# Designing an antibody Fv against a HicB-like antitoxin

The target is a HicB-like antitoxin domain-containing protein from Candidatus Dependentiae.

Target sequence: MKNKNLKYYLDLPWTYILQEDIDNKGKKIYILSVNELPGVKTDAYSREEAFEEIKDALRAAIELYIKMGDRIPEPKKMSAKKFKGNITYRTTQERHNQLADEAKKRKIPINKLIDEIIGNALSTSNYHNIKRK

Starting Fv, with the heavy (HC) and light (LC) chains each numbered sequentially: VH: EVKLVESGGGLVKPGGSLKLSCTASGISFNDFWMSWVRQIPEKRLEWVASIFDDGRTIYPDSVKGRFTISRDNVRNILYLQMSSLRSEDTALYYCARNFSLRYWGQGTLVTVSS VL: DIVMTQAAFSNPVTLGTSASISCRSTKSLYSGDYIVYLYWYLQKPGQSPQLLIYQGSKRFSGVPDRFSSSGSGTDFTLRISRVEAEDVGVYYCAQGLVLLLTFGGGTKLEIK

Predicted structure:
């Protein structure tokens, strides 16, 4: 596994959230944050300035996390923007027949059966909500 | 308009303690980087504490173990708890927001003197 | 640690002329992403510091275009064309490459 350095993290496809708000004097203000790193947040009275300033905040936060040895949440791959739950499953004819027969027996759609089987398997692995010290 | 107002400064003896407050208005400061910066009598600026949204904090060695930054997101108040104060801690203390320190308060004076 | 060095005083300047304020860092402030993590602040008499320049040369919102910053990775200059009376104060440079901003000692600009 390669050492993940500052450049690695800065090149990740972070998700930026821009919010418009009004300050207490009625002036429009822009709030920009990084979805995966909520503490990386800034505000400005123009969108351009907010975007430039968030780069400083992001770099500083990542350097801090690396220095402290913290785990840094990573954004998902570009191909994983919003998963809609559509998965292409390719398998053998035999396995497909087994799934179809079991789905018919349980009177549920085959995709619901597959989801149940996968859900059970994921709940018995370290993938699911198992904390580390 | 984003506005920061510090309070709680005053005269304290060496070894004493003091808690500074900074009230933010304009917009909520939830999830923003908040910092304390002090200006020493030589007019030097020194960053002394920062706090992130998740409660993580960072301090320079000069104040580490003696100063604690914290915040109350409900009231929009940033705190600096100072203990074991020394004469070299005498300064005007500013609170500031964002990494680039684009918003500054007017400062509150802390004097540590026998 | 990165040390930022400034002269304590600039030469006094005549209103309407140009002024330059120098800043030097002990390490290059360039990152691998070609951003220069240099900041300039102005503290006018009796006021708190205010941000002028960020990321090496970008003017903060509301800062007049007569302020500019240039330099190499360790040597930086804030230039003020057509100095005005309200430009009087102490100018600080700061590095943001390494966490916890480190400030220079400040340079006082005086009008002749």
């Amino acid at each position: 596994m390669k050492n993940k350095n500052l450049k690695y993290y800065l090149d990740l496809p972070w998700t930026y959230i821009l919010q418009e708000d009004i300050d207490n004097k009625g002036k429009k203000i822009y709030i920009l944050s990084v979805n995966e790193l909520p503490g990386v947040k800034t505000d400005a009275y123009s969108r351009e300035e907010a975007f430039e300033e968030i780069k400083d905040a992001l770099r500083a936060a990542i350097e801090l996390y690396i220095k402290m040895g913290d785990r840094i949440p990573e954004p998902k791959k570009m191909s994983a923007k919003k998963f809609k739950g559509n998965i292409t499953y390719r398998t053998t004819q035999e396995r497909h027949n087994q799934l179809a027969d079991e789905a018919k027996k349980r009177k549920i759609p085959i995709n619901k059966l597959i989801d149940e089987i996968i859900g059970n398997a994921l709940s018995t692995s370290n993938y699911h909500n198992i904390k580390r010290k | 308009e984003v506005k920061l107002v510090e309070s709680g400064g005053g005269l304290v003896k060496p070894g004493g303690s003091l808690k500074l407050s900074c009230t933010a208005s304009g917009i909520s400061f939830n999830d923003f980087w908040m910092s304390w910066v002090r200006q020493i009598p030589e007019k030097r600026l020194e960053w002394v504490a920062s706090i992130f949204d998740d409660g993580r904090t960072i301090y320079p060695d000069s104040v580490k173990g003696r100063f604690t930054i914290s915040r109350d997101n409900v009231r929009n108040i940033l705190y600096l708890q100072m203990s074991s104060l020394r004469s070299e801690d005498t300064a005007l203390y500013y609170c500031a927001r964002n990494f680039s320190l684009r918003y500054w308060g007017q400062g509150t004076l802390v004097t540590v003197s026998s | 640690d990165i040390v930022m060095t400034q002269a304590a005083f600039s030469n006094p300047v005549t209103l309407g002329t140009s002024a330059s304020i120098s800043c030097r860092s002990t390490k290059s402030l360039y990152s691998g992403d070609y951003i220069v993590y240099l900041y300039w602040y102005l503290q006018k008499p009796g006021q708190s510091p205010q941000l002028l320049i960020y990321q090496g040369s970008k003017r903060f919102s509301g800062v007049p275009d007569r302020f500019s910053s240039s330099g190499s990775g360790t040597d930086f200059t804030l230039r003020i064309s057509r100095v005005e009376a309200e430009d009087v104060g102490v100018y600080y440079c700061a590095q943001g490459l390494v966490l916890l901003l480190t400030f220079g000692g400040g340079t006082k600009l005086e009008i002749k």

All structures and binding outcomes here are computational predictions, and none has been measured.

## 1. LC p.Phe60Asp

With LC p.Phe60Asp, in CDR-L2, the candidate is predicted to bind worse than its parent, the starting Fv. The phenylalanine packs against Glu49 on a target helix, whereas the aspartate version cannot be placed reliably on the target. Putting one carboxylate beside another is a likely cause, though losing the ring could also contribute.

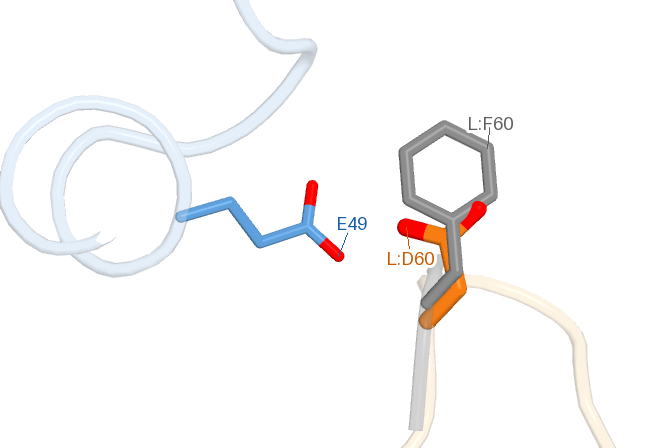
LC p.Phe60Asp beside target Glu49, with the old side chain in gray, the new one in orange and the target's residues in blue. In every panel, a dashed line is a polar contact in that particular model; the discussion ignores those that don't recur across predictions.

## 2. HC p.Asp53Glu

HC p.Asp53Glu, in CDR-H2, leaves predicted binding about the same. The aspartate lies against target Pro38 and Gly39 and hydrogen bonds to the Gly39 backbone, while the longer glutamate keeps only the packing on Gly39. HC Arg102 also loses its hydrogen bond to the target Asp43 backbone and its contact with Ala44. These interactions appear dispensable, but lengthening the acid brings no benefit, and the parent stays.

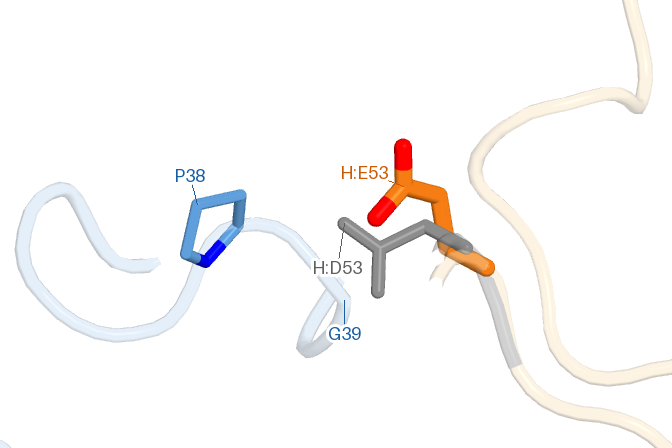
HC p.Asp53Glu with target Pro38 and Gly39.

## 3. LC p.Ser61Ile

The candidate carrying LC p.Ser61Ile is predicted to bind much as the parent does. This CDR-L2 serine hydrogen bonds through its backbone to target Glu49, and isoleucine packs against that residue instead. Elsewhere, HC Asp31 stops packing on target Lys41, and LC Tyr37 on target Asp56. The new packing may simply offset the losses, and the change is not kept.

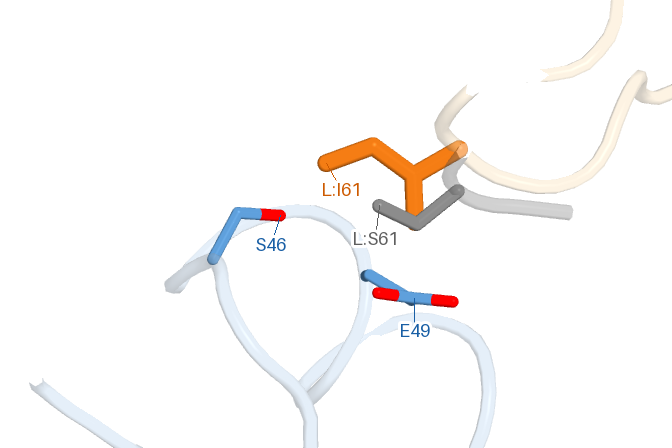
LC p.Ser61Ile with target Ser46 and Glu49.

## 4. HC p.Arg97Gly

HC p.Arg97Gly, at the base of CDR-H3, is predicted to bind worse. The arginine forms a salt bridge with Asp43 on a target strand, and with glycine there is no dependable model of the complex. Removing the side chain takes away that charge pair and may also loosen the loop, and this candidate cannot separate the two effects.

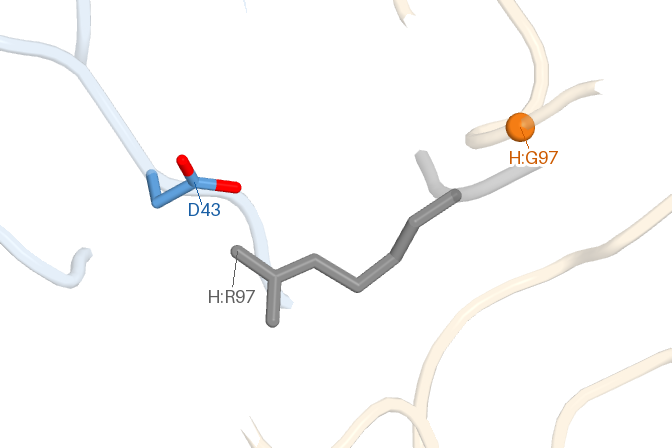
HC p.Arg97Gly with target Asp43.

## 5. LC p.Phe60Val

For LC p.Phe60Val, predicted binding is essentially unchanged, so the parent stands. Valine only grazes target Glu49, where phenylalanine packs against it. HC Arg102 gains a salt bridge to Glu49 while giving up its contacts with the target's Asp43 backbone and Ala44, and the HC Val2 backbone hydrogen bonds to target Tyr45. Since the ring can be spared, the trouble with aspartate here more probably comes from its charge.

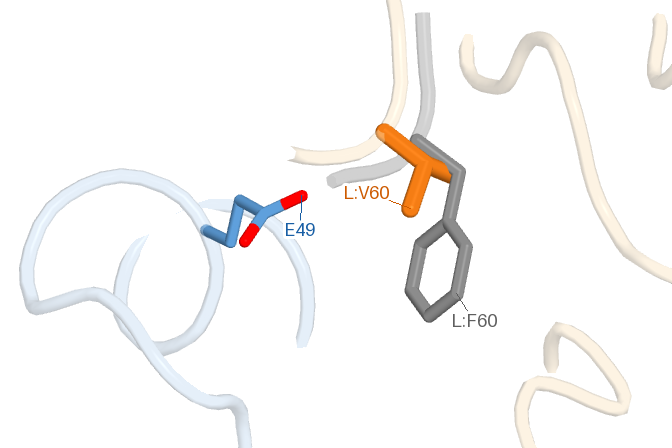
LC p.Phe60Val with target Glu49.

## 6. HC p.Tyr103Lys

Introducing HC p.Tyr103Lys at the end of CDR-H3 makes no appreciable difference to predicted binding. Tyrosine packs on and hydrogen bonds to target Asp43, but lysine finds no lasting partner. Packing also disappears between HC Arg102 and target Ala44, and between LC Tyr37 and target Asp56. The tyrosine seems nonessential, and a positive charge near an acid does not guarantee a salt bridge. The change is left behind.

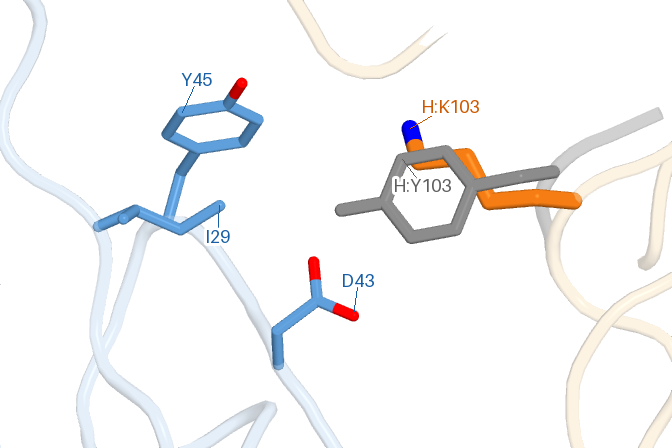
HC p.Tyr103Lys with target Ile29, Asp43 and Tyr45.

## 7. HC p.Asp31Gln

HC p.Asp31Gln, in CDR-H1, is predicted to bind about as well as the parent. Aspartate packs against target Lys41 and forms a salt bridge with it, whereas glutamine merely brushes Lys41 and Gly39. HC Ile27 also loses touch with target Ile31. The salt bridge may be worth little because both partners must shed water to form it. With nothing gained, the aspartate remains.

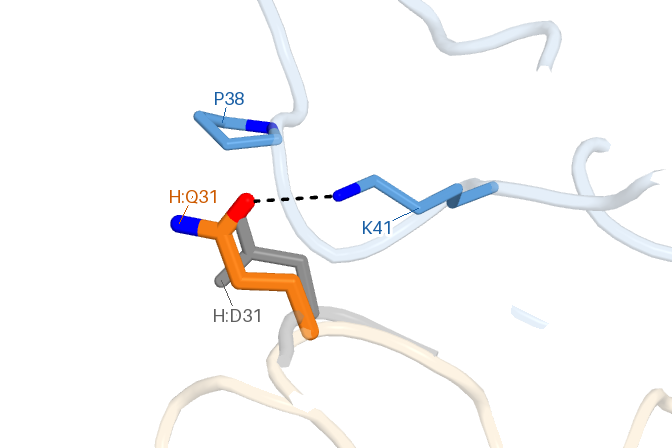
HC p.Asp31Gln with target Pro38 and Lys41.

## 8. HC p.Arg97Tyr

Predicted binding is worse with HC p.Arg97Tyr. The salt bridge to target Asp43 is no longer possible, and the position of the Fv on the target becomes uncertain. Neither glycine nor a large aromatic substitutes for arginine, which suggests that its charge and reach matter more than bulk alone.

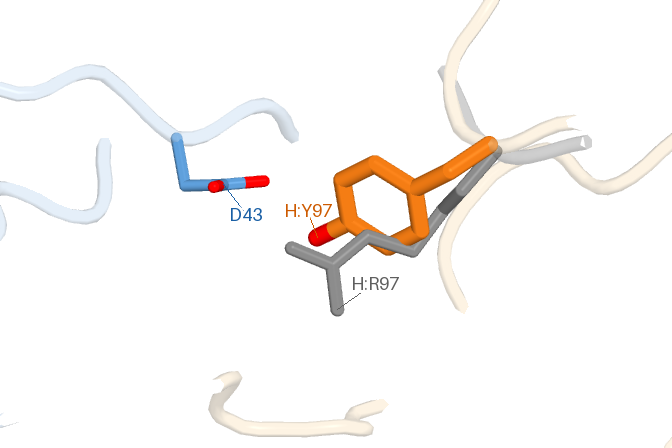
HC p.Arg97Tyr overlaid on the parent's pose, with target Asp43.

## 9. HC p.Ser100Asp

The CDR-H3 change HC p.Ser100Asp gives a candidate predicted to bind worse. Serine makes only glancing contact with target Glu53, and the aspartate version yields no trustworthy binding arrangement. Repulsion from the helix bearing target Glu52, Glu53 and Asp56 is a plausible reason. A position can contribute little contact and still be sensitive to charge.

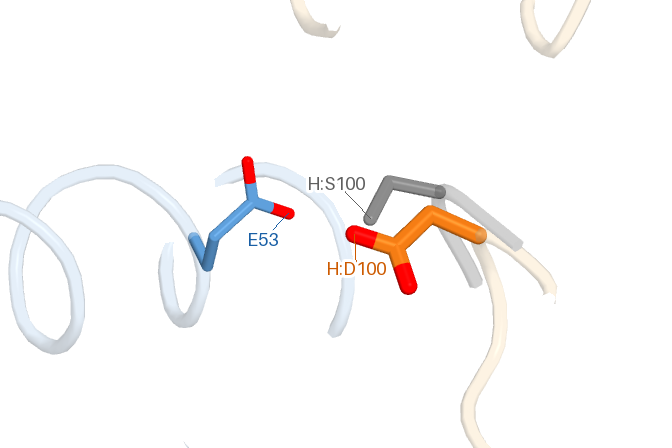
HC p.Ser100Asp with target Glu53.

## 10. HC p.Ile27Lys

With HC p.Ile27Lys, in CDR-H1, the Fv is predicted to bind worse. Isoleucine rests against target Ile29, Ile31 and Asp43, while the lysine version does not settle into a credible complex. Although Asp43 is close, the two target isoleucines make this a largely nonpolar spot, where burying a charge is probably costly.

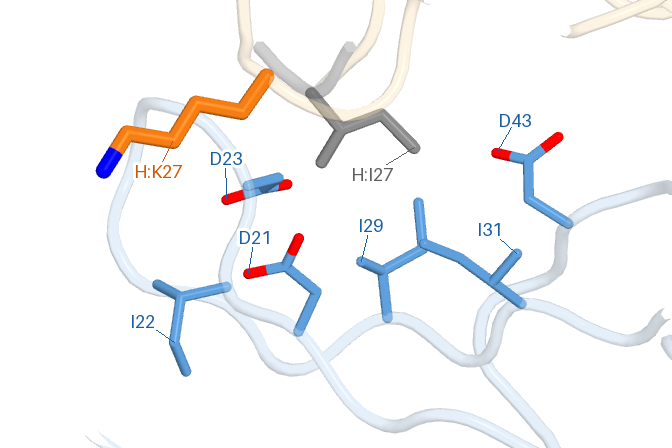
HC p.Ile27Lys with target Asp21, Ile22, Asp23, Ile29, Ile31 and Asp43.

## 11. HC p.Asp53Ala

HC p.Asp53Ala is predicted to bind better and becomes the new parent. Alanine still packs on target Gly39, but gives up the aspartate's backbone hydrogen bond there and its contact with Pro38. The HC Val2 backbone gains a hydrogen bond to target Tyr45, and LC Tyr37 stops packing on target Asp56.

Glutamate loses the same local contacts without any predicted gain. The likely difference is that alanine spares the interface a partly buried carboxylate against an uncharged stretch of the target.

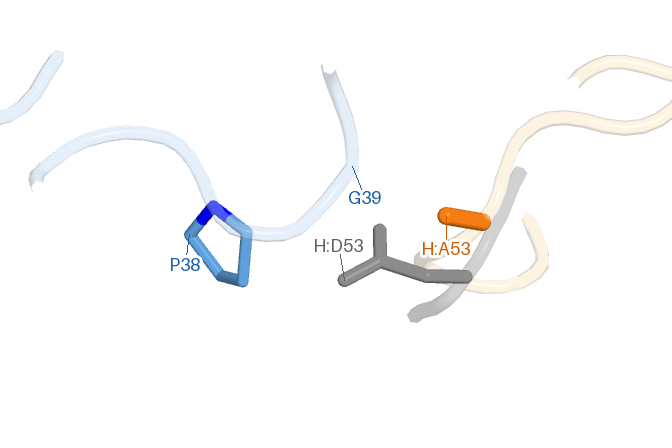
HC p.Asp53Ala with target Pro38 and Gly39.

## 12. LC p.Val98Thr

Adding LC p.Val98Thr, in CDR-L3, gives a candidate predicted to bind better, and it is carried forward. Valine has no persistent contact with the target, and the similarly shaped threonine just reaches target Arg59. Elsewhere, HC Phe52 gains packing on target Gly39 and LC Ile35 on target Lys55, and HC Arg102 forms a salt bridge with target Asp43. The hydrogen bond from HC Val2 to target Tyr45 goes, as does the packing of HC Phe99 on target Asp56.

A hydroxyl may suit this polar edge better than a methyl, but so light a contact suggests that the benefit could be indirect.

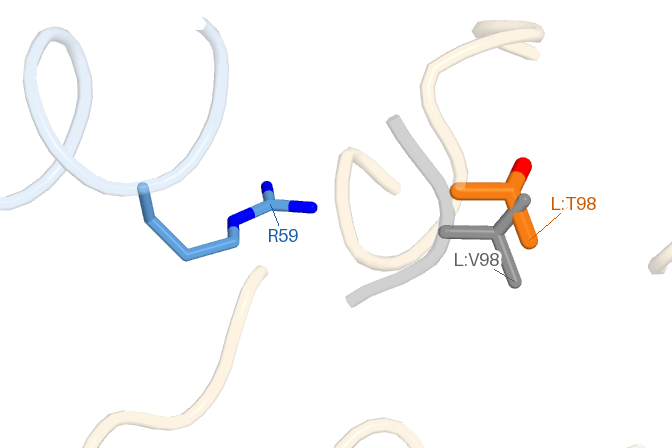
LC p.Val98Thr with target Arg59.

## 13. HC p.Arg102Glu

Reversing a CDR-H3 charge with HC p.Arg102Glu produces a candidate predicted to bind worse. Arginine forms salt bridges with target Asp43 and Glu53 and hydrogen bonds to the Asp43 backbone. Glutamate instead puts a negative charge close to both acids, so attraction presumably turns into repulsion.

HC Tyr103 also lets go of target Asp43, and HC Ala53 of target Gly39. A new hydrogen bond from HC Asn98 to the target Lys41 backbone and new packing of LC Phe60 on target Glu53 do not appear to compensate. The arginine is retained.

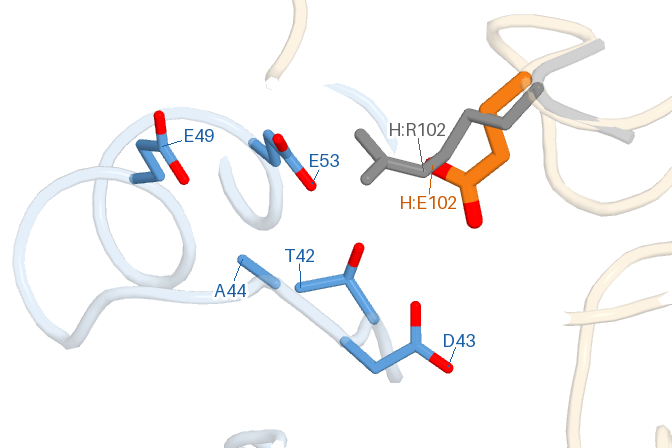
HC p.Arg102Glu with target Thr42, Asp43, Ala44, Glu49 and Glu53.

## 14. HC p.Asn98Asp

The Fv with HC p.Asn98Asp, in CDR-H3, is predicted to bind better, and the change is kept. Asparagine hydrogen bonds to target Thr42, whereas aspartate makes only faint contact with target Lys41. Packing is also lost between HC Tyr103 and target Asp43, and between LC Lys58 and target Glu52. Attraction to Lys41 is conceivable, but no salt bridge appears, and the contacts do not explain the gain.

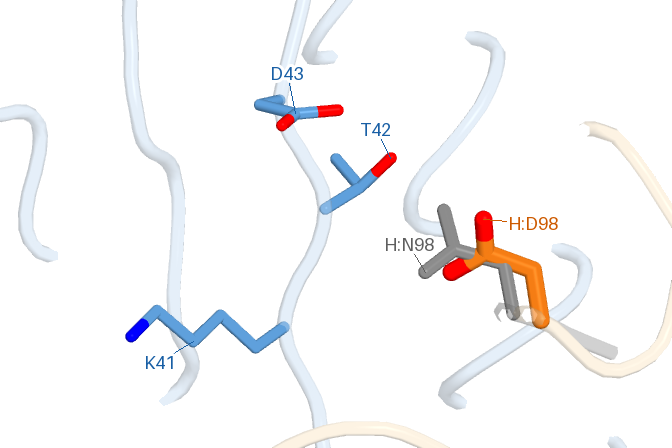
HC p.Asn98Asp with target Lys41, Thr42 and Asp43.

## The resulting Fv

The best design combines HC p.Asp53Ala, LC p.Val98Thr and HC p.Asn98Asp. It is predicted to bind far better than the starting Fv, and its interface is modelled with confidence.

Final sequence: VH: EVKLVESGGGLVKPGGSLKLSCTASGISFNDFWMSWVRQIPEKRLEWVASIFADGRTIYPDSVKGRFTISRDNVRNILYLQMSSLRSEDTALYYCARDFSLRYWGQGTLVTVSS VL: DIVMTQAAFSNPVTLGTSASISCRSTKSLYSGDYIVYLYWYLQKPGQSPQLLIYQGSKRFSGVPDRFSSSGSGTDFTLRISRVEAEDVGVYYCAQGLTLLLTFGGGTKLEIK

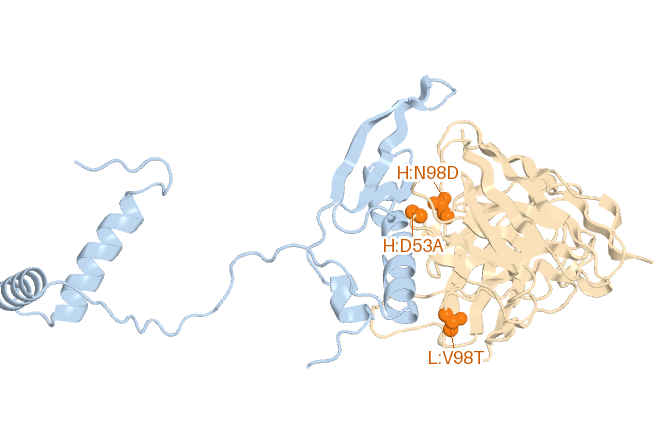
The final complex, with the target in pale blue, the Fv in pale orange and the side chains that differ from the start as orange spheres.

## What this target wants from a binder

The predictions favor arginines at HC positions 97 and 102, facing the target's acids. Both pair with target Asp43, and HC Arg102 also reaches target Glu53. Every replacement tried at either position weakens predicted binding.

In the final model, HC Trp33, Phe52, Ile58 and Phe99 and LC Leu99 cover the target helix around Ala60 and Leu64. Polar contacts flank this patch: HC Arg56 with target Asp70, LC Tyr39 with target Asp56, and LC Lys58 with target Glu52. None of these positions was varied, so their importance is inferred from the structure alone.

The predictions also favor a small, uncharged residue at HC position 53 against target Gly39, threonine at LC position 98 and aspartate at HC position 98, though the reasons for the last two are uncertain. HC positions 31 and 103 and LC position 61 tolerate the substitutions tried, and LC position 60 accepts a smaller nonpolar residue.

What the predictions disfavor is lysine in place of isoleucine at HC position 27, and acids at LC position 60 or HC positions 100 and 102, near the target's Asp43, Glu49 and Glu53. Charge has to be judged site by site, since aspartate is favored at HC position 98 in the very same CDR-H3 loop.